The starting design is a 65-residue minibinder modelled against a largely helical surface of a bacterial acyl-CoA dehydrogenase.

Target sequence: MRLVPTEEQSELRSVLRSLFVKECTPELVRKWKAAGSESAGTVFPDSLWRALTEMGVFGLALEEELGGAGATLNELGIFYSEAGRALCPSIVYSTLAFGIALDRLAGQEMREQYLPRVAAGELRAGVALWDAADAHNVKPTLTATRADGGWTLSGLLPFVENAELAELLLVTATATVFAEPDRVLGLLVEPGGQGWRSTWQPTIAGEHQYRVELDGLFVPDERVLAGNAGLALVDVRWVADVVTALQCVEMSGGGAAVLERTVDYVRTREQFGRPIGIFQAVQHIVADIHIALEASRLSADSAVWWLARGEQAGRNVAIAKMHASEAYKWATLNAHQVHGGMGYVRETDLHLWSERAKVSEIRGGTADVAARWLEEEIGLVH

Starting design: MTKEEFKQMMREEYGYRPFKDVIEAMIEYKKNGGEITLEILTLMAKIYVKILNNEVKEILGIEDR

Backbone model:
Amino acid sequence: MRLVPTEEQSELRSVLRSLFVKECTPELVRKWKAAGSESAGTVFPDSLWRALTEMGVFGLALEEELGGAGATLNELGIFYSEAGRALCPSIVYSTLAFGIALDRLAGQEMREQYLPRVAAGELRAGVALWDAADAHNVKPTLTATRADGGWTLSGLLPFVENAELAELLLVTATATVFAEPDRVLGLLVEPGGQGWRSTWQPTIAGEHQYRVELDGLFVPDERVLAGNAGLALVDVRWVADVVTALQCVEMSGGGAAVLERTVDYVRTREQFGRPIGIFQAVQHIVADIHIALEASRLSADSAVWWLARGEQAGRNVAIAKMHASEAYKWATLNAHQVHGGMGYVRETDLHLWSERAKVSEIRGGTADVAARWLEEEIGLVH
Amino acid sequence: MTKEEFKQMMREEYGYRPFKDVIEAMIEYKKNGGEITLEILTLMAKIYVKILNNEVKEILGIEDR
């Protein structure tokens, strides 16, 4: 197992760091957050999106024949780490998740139709493939009924990130024509139109998430992944695990930014005529933050490494999520303690990471939910 | 073996062993009537990171000295 970066991986990280410093400022993050509190969602990050497109980020792990860079999930993990550090807008992650899911789950014809558009930055997209409170639960909430030339979808998607910004949404549905309980339909839905209803779900972090109700929404046969034979749930689970592992990498990146800010603060802030970083109580807090974040980073990178080999890594993902959820939360809580009242004023920006850490802690499941994944993955549950 | 005895054994002996040994120990504990609590699963996750960290040190040629 290689957890030490290659020279090429280190160069990629450096280039991405410079891109995010320039293109994903705290001002952009505040605007993106503020737009999440409004129904229009009108502050699309055009300059960041173009810069990421020109760098090939959306196709980083896609084959060259599909317009991608032909890299692995390990390189995509480097992107997630740097993006998390900068609090990257979620529409970027939603579109990357769509690319990962379509590449794994769709037939060759559909992959060739859509993935070049993803790689070229020409398609904003998202997925709704698992329970937002338990990413291990990939059972569909939608039901598909056969119709002339396609399917009609009905049901509830309780939490869909970027539903109103996405041009396509990859969903799953149960269909009564499947004899096997582990088979589901995968479908591409266009948000809006007849049978679609979305309601913005206000959150403390200003996220762009929606409750989506479908009532007889028609999907033509050409929008059904892998045809009407359906998808194996084990393949949908693999996509959920990849996205969860990359979210754990994102959280470790966000935590690293918090630690860096905290170290800078304790070196310059004085009490009793001396920088507060010389006091042992402060040193212990900073050291504990570092230890927790290293555990998060190592376990997340390990999970991505196994998944990049095409292997099942459910227990590695469970462990990574347990560490990531606790470490990011712990880092932000302790950073605020060290900063005192200054950490809560808008001008210091520290609260942007604290809000992201809270949302990230619960996204796809808490640490306690992930512990139950671990118990299941090692065969301790009947 | 009591829960506290099991936890202590895992902390002392399993950070330097392959992770498959941790899994086998957990299965044996449950087989002998032990309860797999959230606390024990959290300990297992901590031991995994210790094992990973030792593997990285071996790859880099770093000694524990």
């Amino acid at each position: 197992m290689r957890l030490v970066p290659t020279e090429e991986q280190s160069e990629l990280r450096s280039v991405l760091r410079s891109l995010f410093v320039k293109e994903c400022t705290p001002e952009l993050v505040r605007k993106w957050k503020a737009a999440g509190s409004e129904s229009a969602g009108t502050v699309f990050p055009d300059s960041l999106w173009r810069a990421l497109t020109e760098m090939g980020v959306f196709g980083l792990a896609l084959e060259e024949e599909l317009g991608g860079a032909g890299a692995t999930l390990n390189e995509l993990g480097i992107f997630y780490s740097e993006a998390g550090r900068a609090l990257c807008p979620s529409i970027v992650y939603s579109t990357l998740a769509f690319g990962i899911a379509l590449d794994r789950l769709a037939g060759q014809e559909m992959r060739e139709q859509y993935l070049p558009r993803v790689a070229a930055g020409e398609l904003r997209a998202g997925v709704a493939l698992w329970d937002a409170a338990d990413a291990h639960n990939v059972k569909p909430t939608l039901t598909a009924t056969r119709a002339d030339g396609g399917w009609t979808l009905s049901g509830l998607l309780p939490f869909v990130e970027n539903a109103e910004l996405a041009e396509l949404l990859l969903v799953t549905a149960t269909a009564t024509v499947f004899a096997e309980p582990d088979r589901v339909l995968g479908l591409l839905v266009e948000p809006g139109g007849q049978g679609w209803r979305s309601t913005w779900q206000p959150t403390i972090a200003g996220e762009h998430q929606y409750r989506v109700e479908l009532d007889g929404l028609f999907v033509p046969d050409e929008r059904v992944l892998a045809g009407n034979a359906g998808l194996a749930l084990v393949d949908v689970r693999w996509v959920a695990d990849v996205v969860t592992a990359l979210q754990c990498v994102e959280m470790s990146g966000g935590g690293a930014a918090v630690l860096e800010r905290t170290v800078d603060y304790v070196r310059t802030r004085e009490q009793f005529g001396r920088p507060i970083g010389i006091f042992q109580a402060v040193q212990h807090i900073v050291a504990d933050i570092h230890i927790a974040l290293e555990a998060s980073r190592l376990s997340a990178d390990s999970a991505v490494w196994w998944l990049a080999r095409g292997e099942q890594a459910g227990r590695n993902v469970a462990i990574a999520k347990m560490h990531a959820s606790e470490a990011y939360k712990w880092a932000t809580l302790n950073a605020h303690q060290v900063h005192g009242g200054m950490g809560y004023v808008r001008e210091t920006d520290l609260h942007l990471w604290s809000e992201r850490a809270k949302v990230s802690e619960i996204r796809g499941g808490t640490a306690d939910v992930a512990a139950r994944w671990l118990e299941e993955e090692i065969g301790l549950v009947h | 073996m009591t829960k506290e005895e099991f936890k202590q054994m895992m902390r002392e002996e399993y950070g330097y062993r392959p992770f498959k040994d941790v899994i086998e120990a957990m299965i044996e504990y449950k087989k002998n009537g032990g309860e797999i609590t959230l606390e024990i699963l959290t300990l297992m996750a901590k031991i995994y990171v210790k094992i990973l960290n030792n593997e990285v040190k071996e790859i880099l040629g770093i000694e524990d000295r």

Binder helix 3 forms most of the interface. Its Leu38, Leu41 and Met44 lie along the target helix spanning Asp368 to Ile378, while Ala45, Tyr48, Val49 and Leu52 cover the area around target Leu298, Ser302, Ile319 and His323. Its far end reaches the target's N-terminus. Helix 2 and the following loop gather around target Ile378 and Leu380.

All structures and outcomes are computed rather than measured, with each effect obtained by comparing predicted interfaces. Every trial places substitutions in the parent sequence, meaning the best binder up to that point.

## Trial 1: p.Ile27Lys + p.Thr42Tyr

Ile27 in helix 2 rests against target Leu380, and Thr42 in helix 3 only grazes target Met322. Predicted binding is greatly improved, and both substitutions enter the parent sequence.

Lys27 keeps the old contact. Tyr42 lies against target Met322 and Ala367 and hydrogen-bonds to the backbone of Ala367 and Asp368, as well as to the Asp368 side chain. Binder Leu38 also gains contact with target Arg372. A ring that fills space and anchors its hydroxyl probably explains the gain, although neither substitution is tested alone.

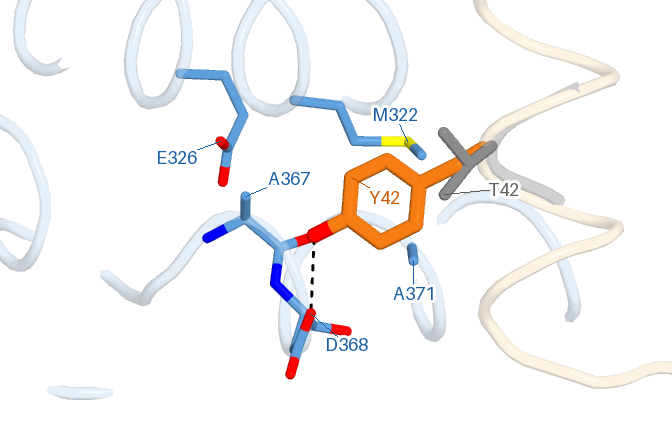
Binder p.Thr42Tyr near target Met322, Ala367 and Asp368, with the old side chain gray, the new one orange and target residues blue. In every panel, a dashed line is a polar contact in that particular model; only those that persist from model to model count as bonds in the text.

## Trial 2: p.Lys27Glu + p.Ile59Leu

Lys27 contacts target Leu380, while Ile59, late in helix 3, brushes target Met1. The variant comes out far behind in the prediction and is dropped. It cannot be placed reliably on the target, so no contacts explain the loss.

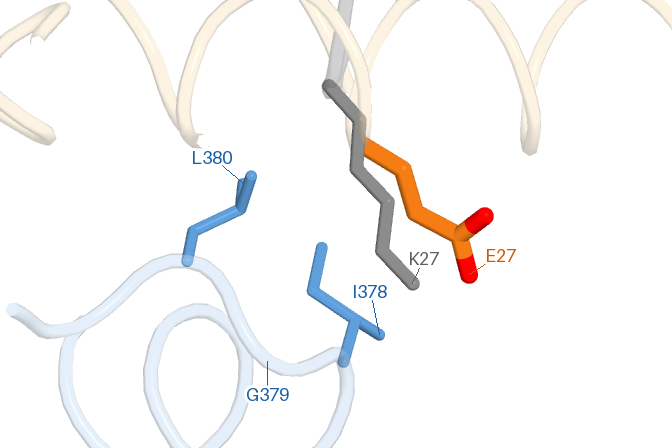
Binder p.Lys27Glu, overlaid on the parent's pose, near target Ile378, Gly379 and Leu380.

## Trial 3: p.Arg17Leu + p.Tyr42Arg

Loop residue Arg17 has no consistent partner, whereas Tyr42 engages target Met322, Ala367 and Asp368. Predicted affinity is much lower, and the parent sequence stands.

Leu17 also lacks a steady contact. Arg42 touches target Met322 and forms a salt bridge with Asp368, but loses the Ala367 packing and the backbone hydrogen bonds. Charge pairing seems a poor replacement for the fit of tyrosine.

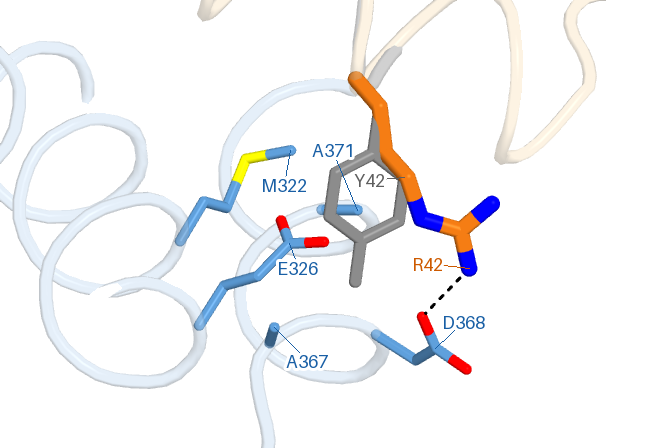
Binder p.Tyr42Arg near target Met322, Ala367 and Asp368.

## Trial 4: p.Ile23His + p.Lys30Gly + p.Met44Gln

In helix 2, Ile23 touches target Ile378, and Lys30 lies against target Leu380 and hydrogen-bonds to its backbone. Met44 in helix 3 meets target Leu374 and Ile378. The combination is predicted to weaken binding greatly and is not kept.

No dependable pose emerges. Polar groups may suit this hydrophobic patch poorly, and glycine may loosen the helix.

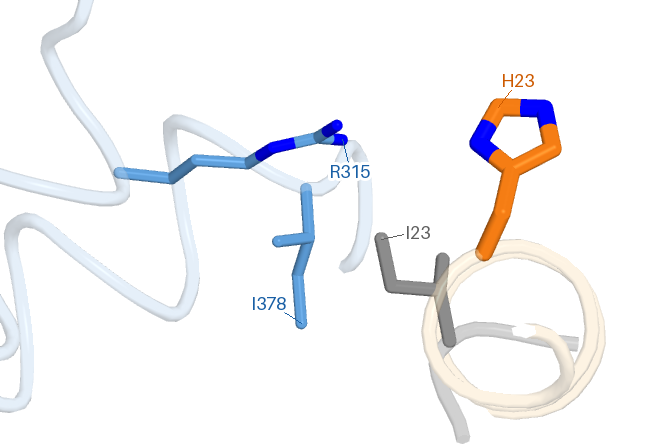
Binder p.Ile23His, overlaid on the parent's pose, near target Arg315 and Ile378.

## Trial 5: p.Lys30Tyr + p.Leu52Thr

Lys30 holds the backbone of target Leu380, and Leu52 sits against target Met1 and Leu298. Predicted binding is sharply reduced, leaving the parent sequence in place.

The variant's placement is uncertain. Threonine may be too short and polar to replace leucine, but the tyrosine could equally be responsible.

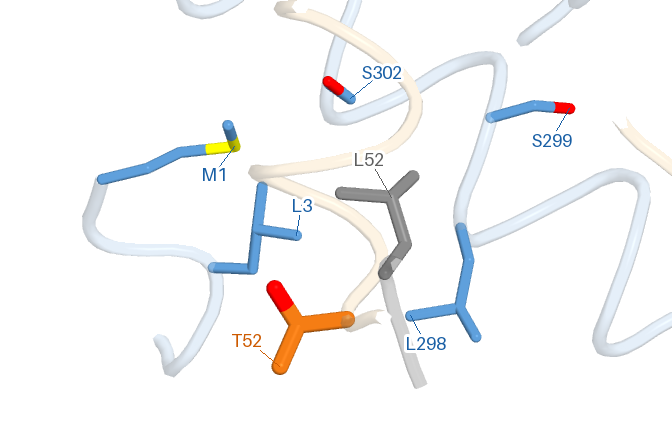
Binder p.Leu52Thr, overlaid on the parent's pose, near target Met1, Leu298 and Ser302.

## Trial 6: p.Leu38Ala + p.Asn53Ile

Early in helix 3, Leu38 leans on target Asp368 and Arg372, and farther along Asn53 meets target Leu298. The pair comes out far behind in the prediction and is discarded.

Ile53 still meets that leucine, but Ala38 has no lasting contact. Binder Ile36 and Leu60 also lose target Glu375 and Val4, respectively. Removing the bulk of Leu38 plausibly unsettles the helix's seating.

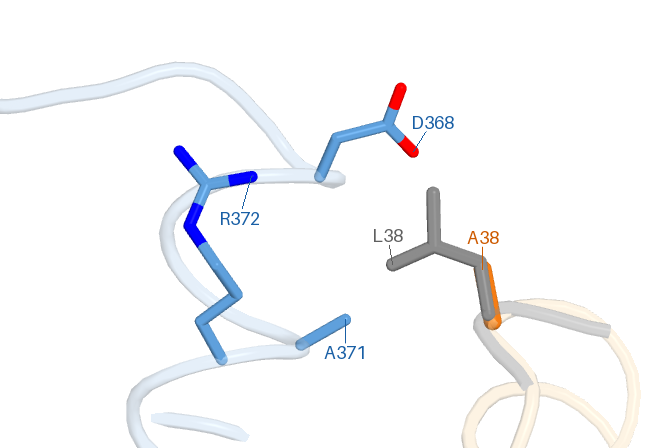
Binder p.Leu38Ala near target Asp368, Ala371 and Arg372.

## Trial 7: p.Met26Phe + p.Tyr42Arg

Met26 in helix 2 touches target Leu380, and Tyr42 engages target Met322, Ala367 and Asp368. Predicted affinity is lower, so neither substitution is adopted.

Phe26 only skims target Leu380, and binder Ala45 gains packing against target His323. Arg42 again trades backbone hydrogen bonds for a salt bridge to target Asp368. Together with trial 3, this points to the loss of tyrosine as the likely cost.

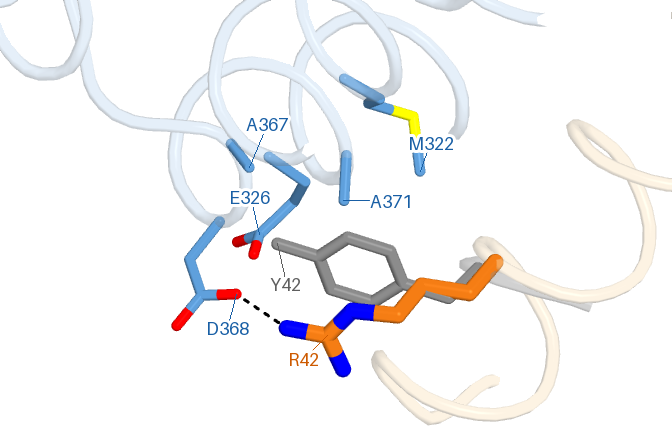
Binder p.Tyr42Arg beside target Met322, Glu326 and Asp368.

## Trial 8: p.Met26Phe + p.Lys46Glu + p.Ile59Glu

Met26 contacts target Leu380, while Lys46 and Ile59 in helix 3 scarcely reach target His323 and Met1, respectively. The set is predicted to strengthen binding, and all three join the parent sequence.

Phe26 and Glu46 make only marginal contact. Glu59 lies against target Arg2 and Val4 and hydrogen-bonds to the backbone of Leu3 and Val4. Binder Ala45 and Leu52 add packing with target His323 and Ser299, respectively. A carboxylate suits exposed backbone NH groups, making Glu59 the likeliest contributor, though its effect is not isolated.

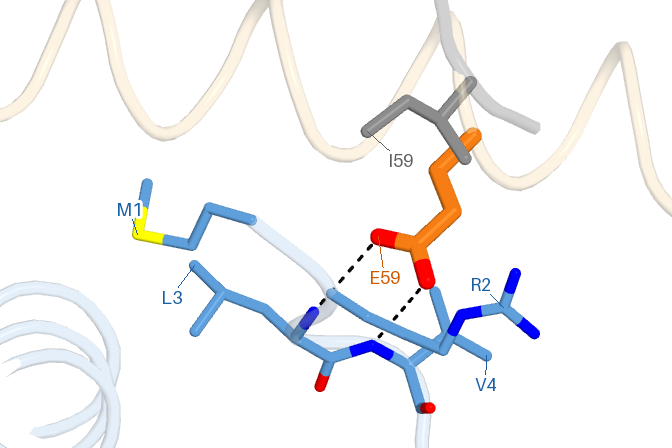
Binder p.Ile59Glu near target Met1, Arg2, Leu3 and Val4.

## Trial 9: p.Leu41Asn + p.Val56Leu

Within helix 3, Leu41 rests on target Ala371 and Glu375, and Val56 on target Leu3. Predicted binding is reduced, and the parent sequence is retained.

Both replacements keep those partners. Asn41 adds a hydrogen bond to target Glu375, and binder Lys27 bonds to the backbone of target Ile378. However, binder Leu38 loses target Arg372, and Tyr42 loses its packing with target Ala367 and its backbone bond to Asp368. These nearby losses may outweigh the new bonds.

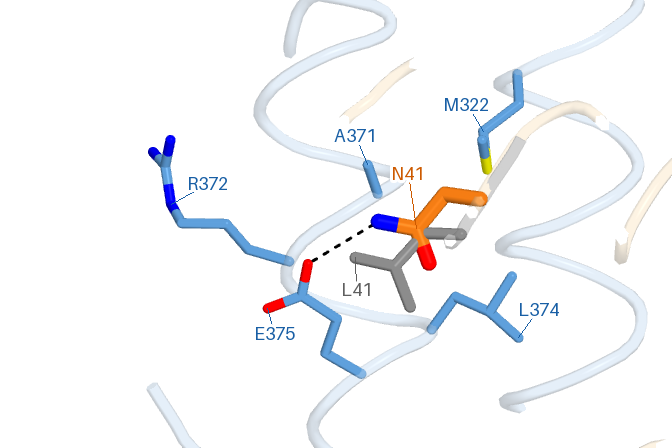
Binder p.Leu41Asn near target Ala371, Arg372 and Glu375.

## Trial 10: p.Phe19Gln + p.Leu52Gln + p.Asn53Val

Phe19 in helix 2 covers target Arg315 and Ile319. Leu52 contacts target Met1, Leu298, Ser299 and Ser302, sharing Leu298 with binder Asn53. Predicted affinity is far lower, and the variant is set aside.

Gln19 hardly reaches target Arg315. Gln52 and Val53 both touch target Leu298, and Gln52 hydrogen-bonds to target Ser302, while binder Tyr48 loses its bond there. Binder Ala45 and Glu59 also lose contacts. Reduced hydrophobic packing at positions 19 and 52 is a plausible cause.

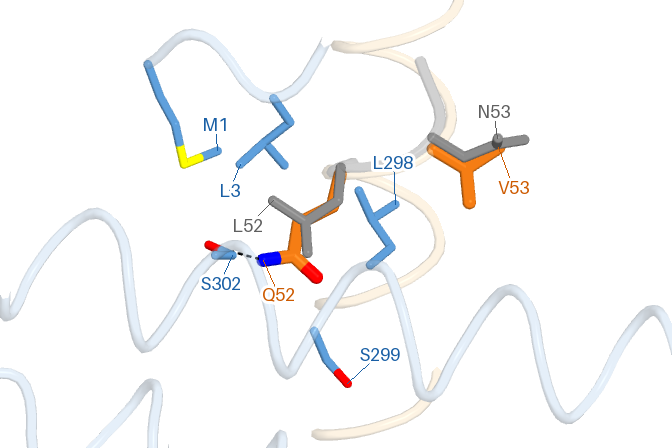
Binder p.Leu52Gln + p.Asn53Val near target Met1, Leu298 and Ser302.

## Trial 11: p.Ile36Lys + p.Tyr42Leu

Loop residue Ile36 touches target Glu375 and Leu380. Tyr42 lies against target Met322 and Ala367 and hydrogen-bonds to Asp368. This pair is predicted to weaken binding greatly and is not carried forward.

The modelled pose is too uncertain to interpret. Leucine lacks tyrosine's hydroxyl, and lysine puts a charge beside target Leu380, so either could contribute.

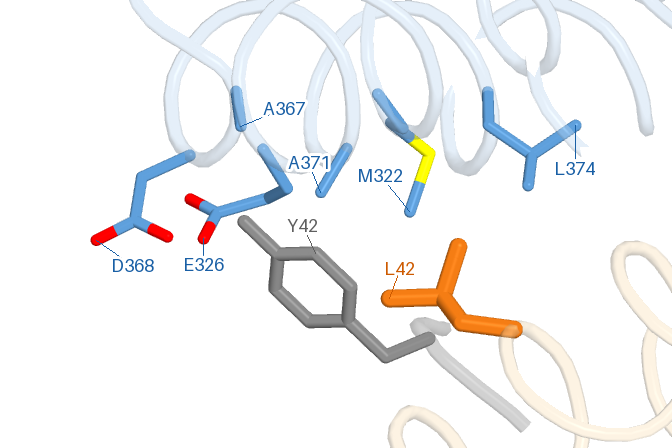
Binder p.Tyr42Leu, overlaid on the parent's pose, near target Met322, Ala367 and Asp368.

## Trial 12: p.Leu52Tyr + p.Leu60Met

Leu52 sits among target Met1, Leu298, Ser299 and Ser302, and Leu60 meets target Val4. In the prediction, the variant comes out far behind the parent sequence, which stays.

Met60 keeps its partner, Tyr52 loses only target Ser299, and binder Leu41 gains target Arg372. Binder Glu59, however, loses target Arg2 and its backbone bonds to Leu3 and Val4. The larger ring may displace the target's N-terminus.

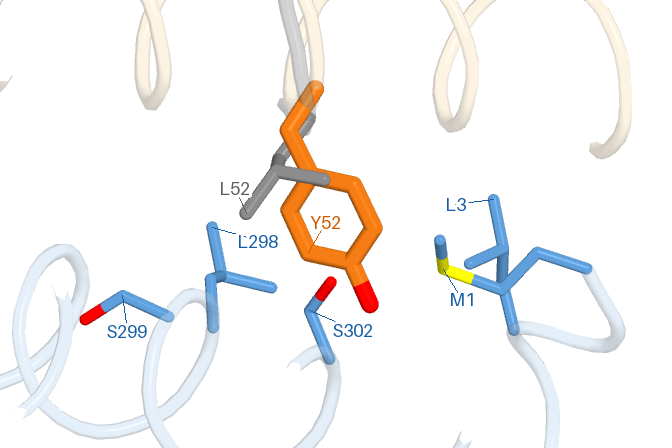
Binder p.Leu52Tyr near target Met1, Leu3, Leu298 and Ser302.

## Trial 13: p.Lys20Asp + p.Asn53Ser

Lys20 in helix 2 has no persistent partner, and Asn53 touches target Leu298. Predicted affinity is higher, and the parent sequence takes both substitutions.

Asp20 forms a salt bridge with target Arg315, while Ser53 only grazes target Leu298. Replacing a like charge with an opposite one near the arginine probably helps, though a contribution from serine cannot be excluded.

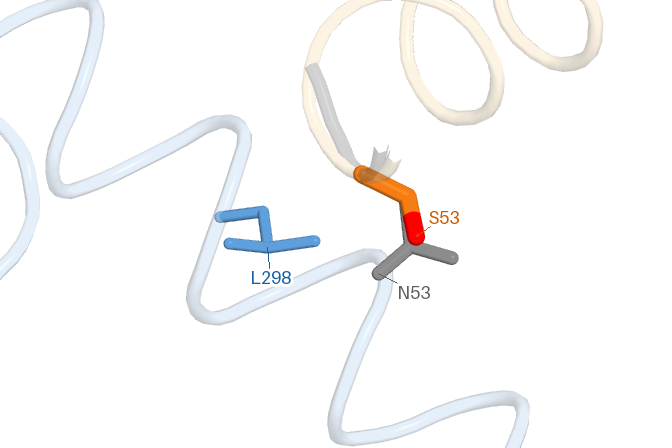
Binder p.Asn53Ser near target Leu298.

## Trial 14: p.Phe19Asp + p.Lys27Leu

Phe19 lies over target Arg315 and Ile319, and Lys27 against target Leu380. Predicted binding is reduced, and neither substitution is kept.

Asp19 pairs with target Arg315, but binder Asp20 loses that salt bridge, and the ring's packing is gone. Leu27 leaves target Leu380 and just brushes Ile378. The variant appears to give up packing merely to relocate a charge pair.

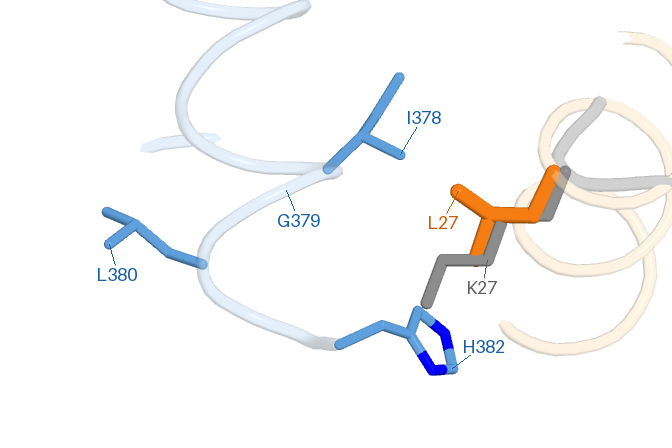
Binder p.Lys27Leu near target Ile378, Leu380 and His382.

## Trial 15: p.Ala45Val + p.Leu60Pro

Ala45 nestles against target Ile319, Met322 and His323, with its backbone hydrogen-bonded to the histidine. Leu60 contacts target Val4. Predicted affinity is much lower, so the parent sequence remains.

Val45 keeps the packing but loses the hydrogen bond, and Pro60 makes no stable contact. Binder Lys27 and Tyr42 gain bonds to the target backbone, yet Leu38 loses target Asp368 and Arg372, and Tyr42 loses target Ala367. Valine may crowd a tight site, and proline may distort the helix end.

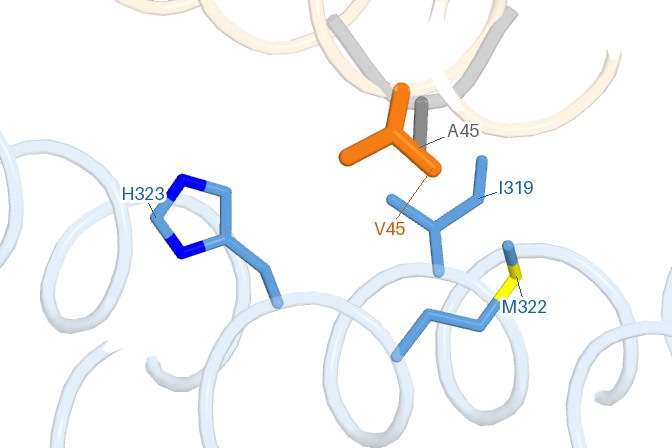
Binder p.Ala45Val near target Ile319, Met322 and His323.

## The resulting design

The best design overall comes from trial 13: MTKEEFKQMMREEYGYRPFDDVIEAFKEYKKNGGEITLEILYLMAEIYVKILSNEVKEELGIEDR

It carries p.Lys20Asp + p.Met26Phe + p.Ile27Lys + p.Thr42Tyr + p.Lys46Glu + p.Asn53Ser + p.Ile59Glu. Its interface is confidently modelled, and predicted binding is greatly improved over the start.

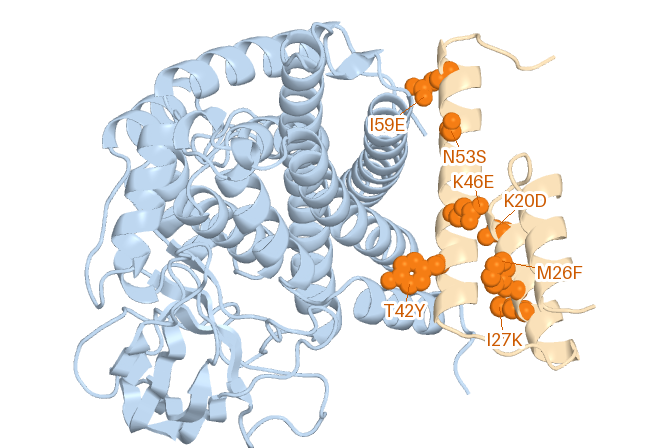
The final complex, with the target pale blue, the binder pale orange and side chains that differ from the start as orange spheres.

Because substitutions are always tested in groups, preferences at single positions are inferences. The predictions favor a hydrophobic face on binder helix 3, with leucines at 38, 41 and 52, methionine at 44 and a small alanine at 45, supported by Phe19, Ile23 and Ile36. Binder Tyr48 and Val49 are also central but are never varied.

Around this face, they favor well-placed polar groups: Tyr42 by target Met322 and Asp368, Glu59 at the target's N-terminal backbone, Asp20 opposite target Arg315, and Lys27 and Lys30 beside target Leu380. They disfavor arginine or leucine at 42, polar or bulkier residues at 52, added bulk at 45, glycine or proline within the helices, and trading hydrophobic packing for a new hydrogen bond or salt bridge.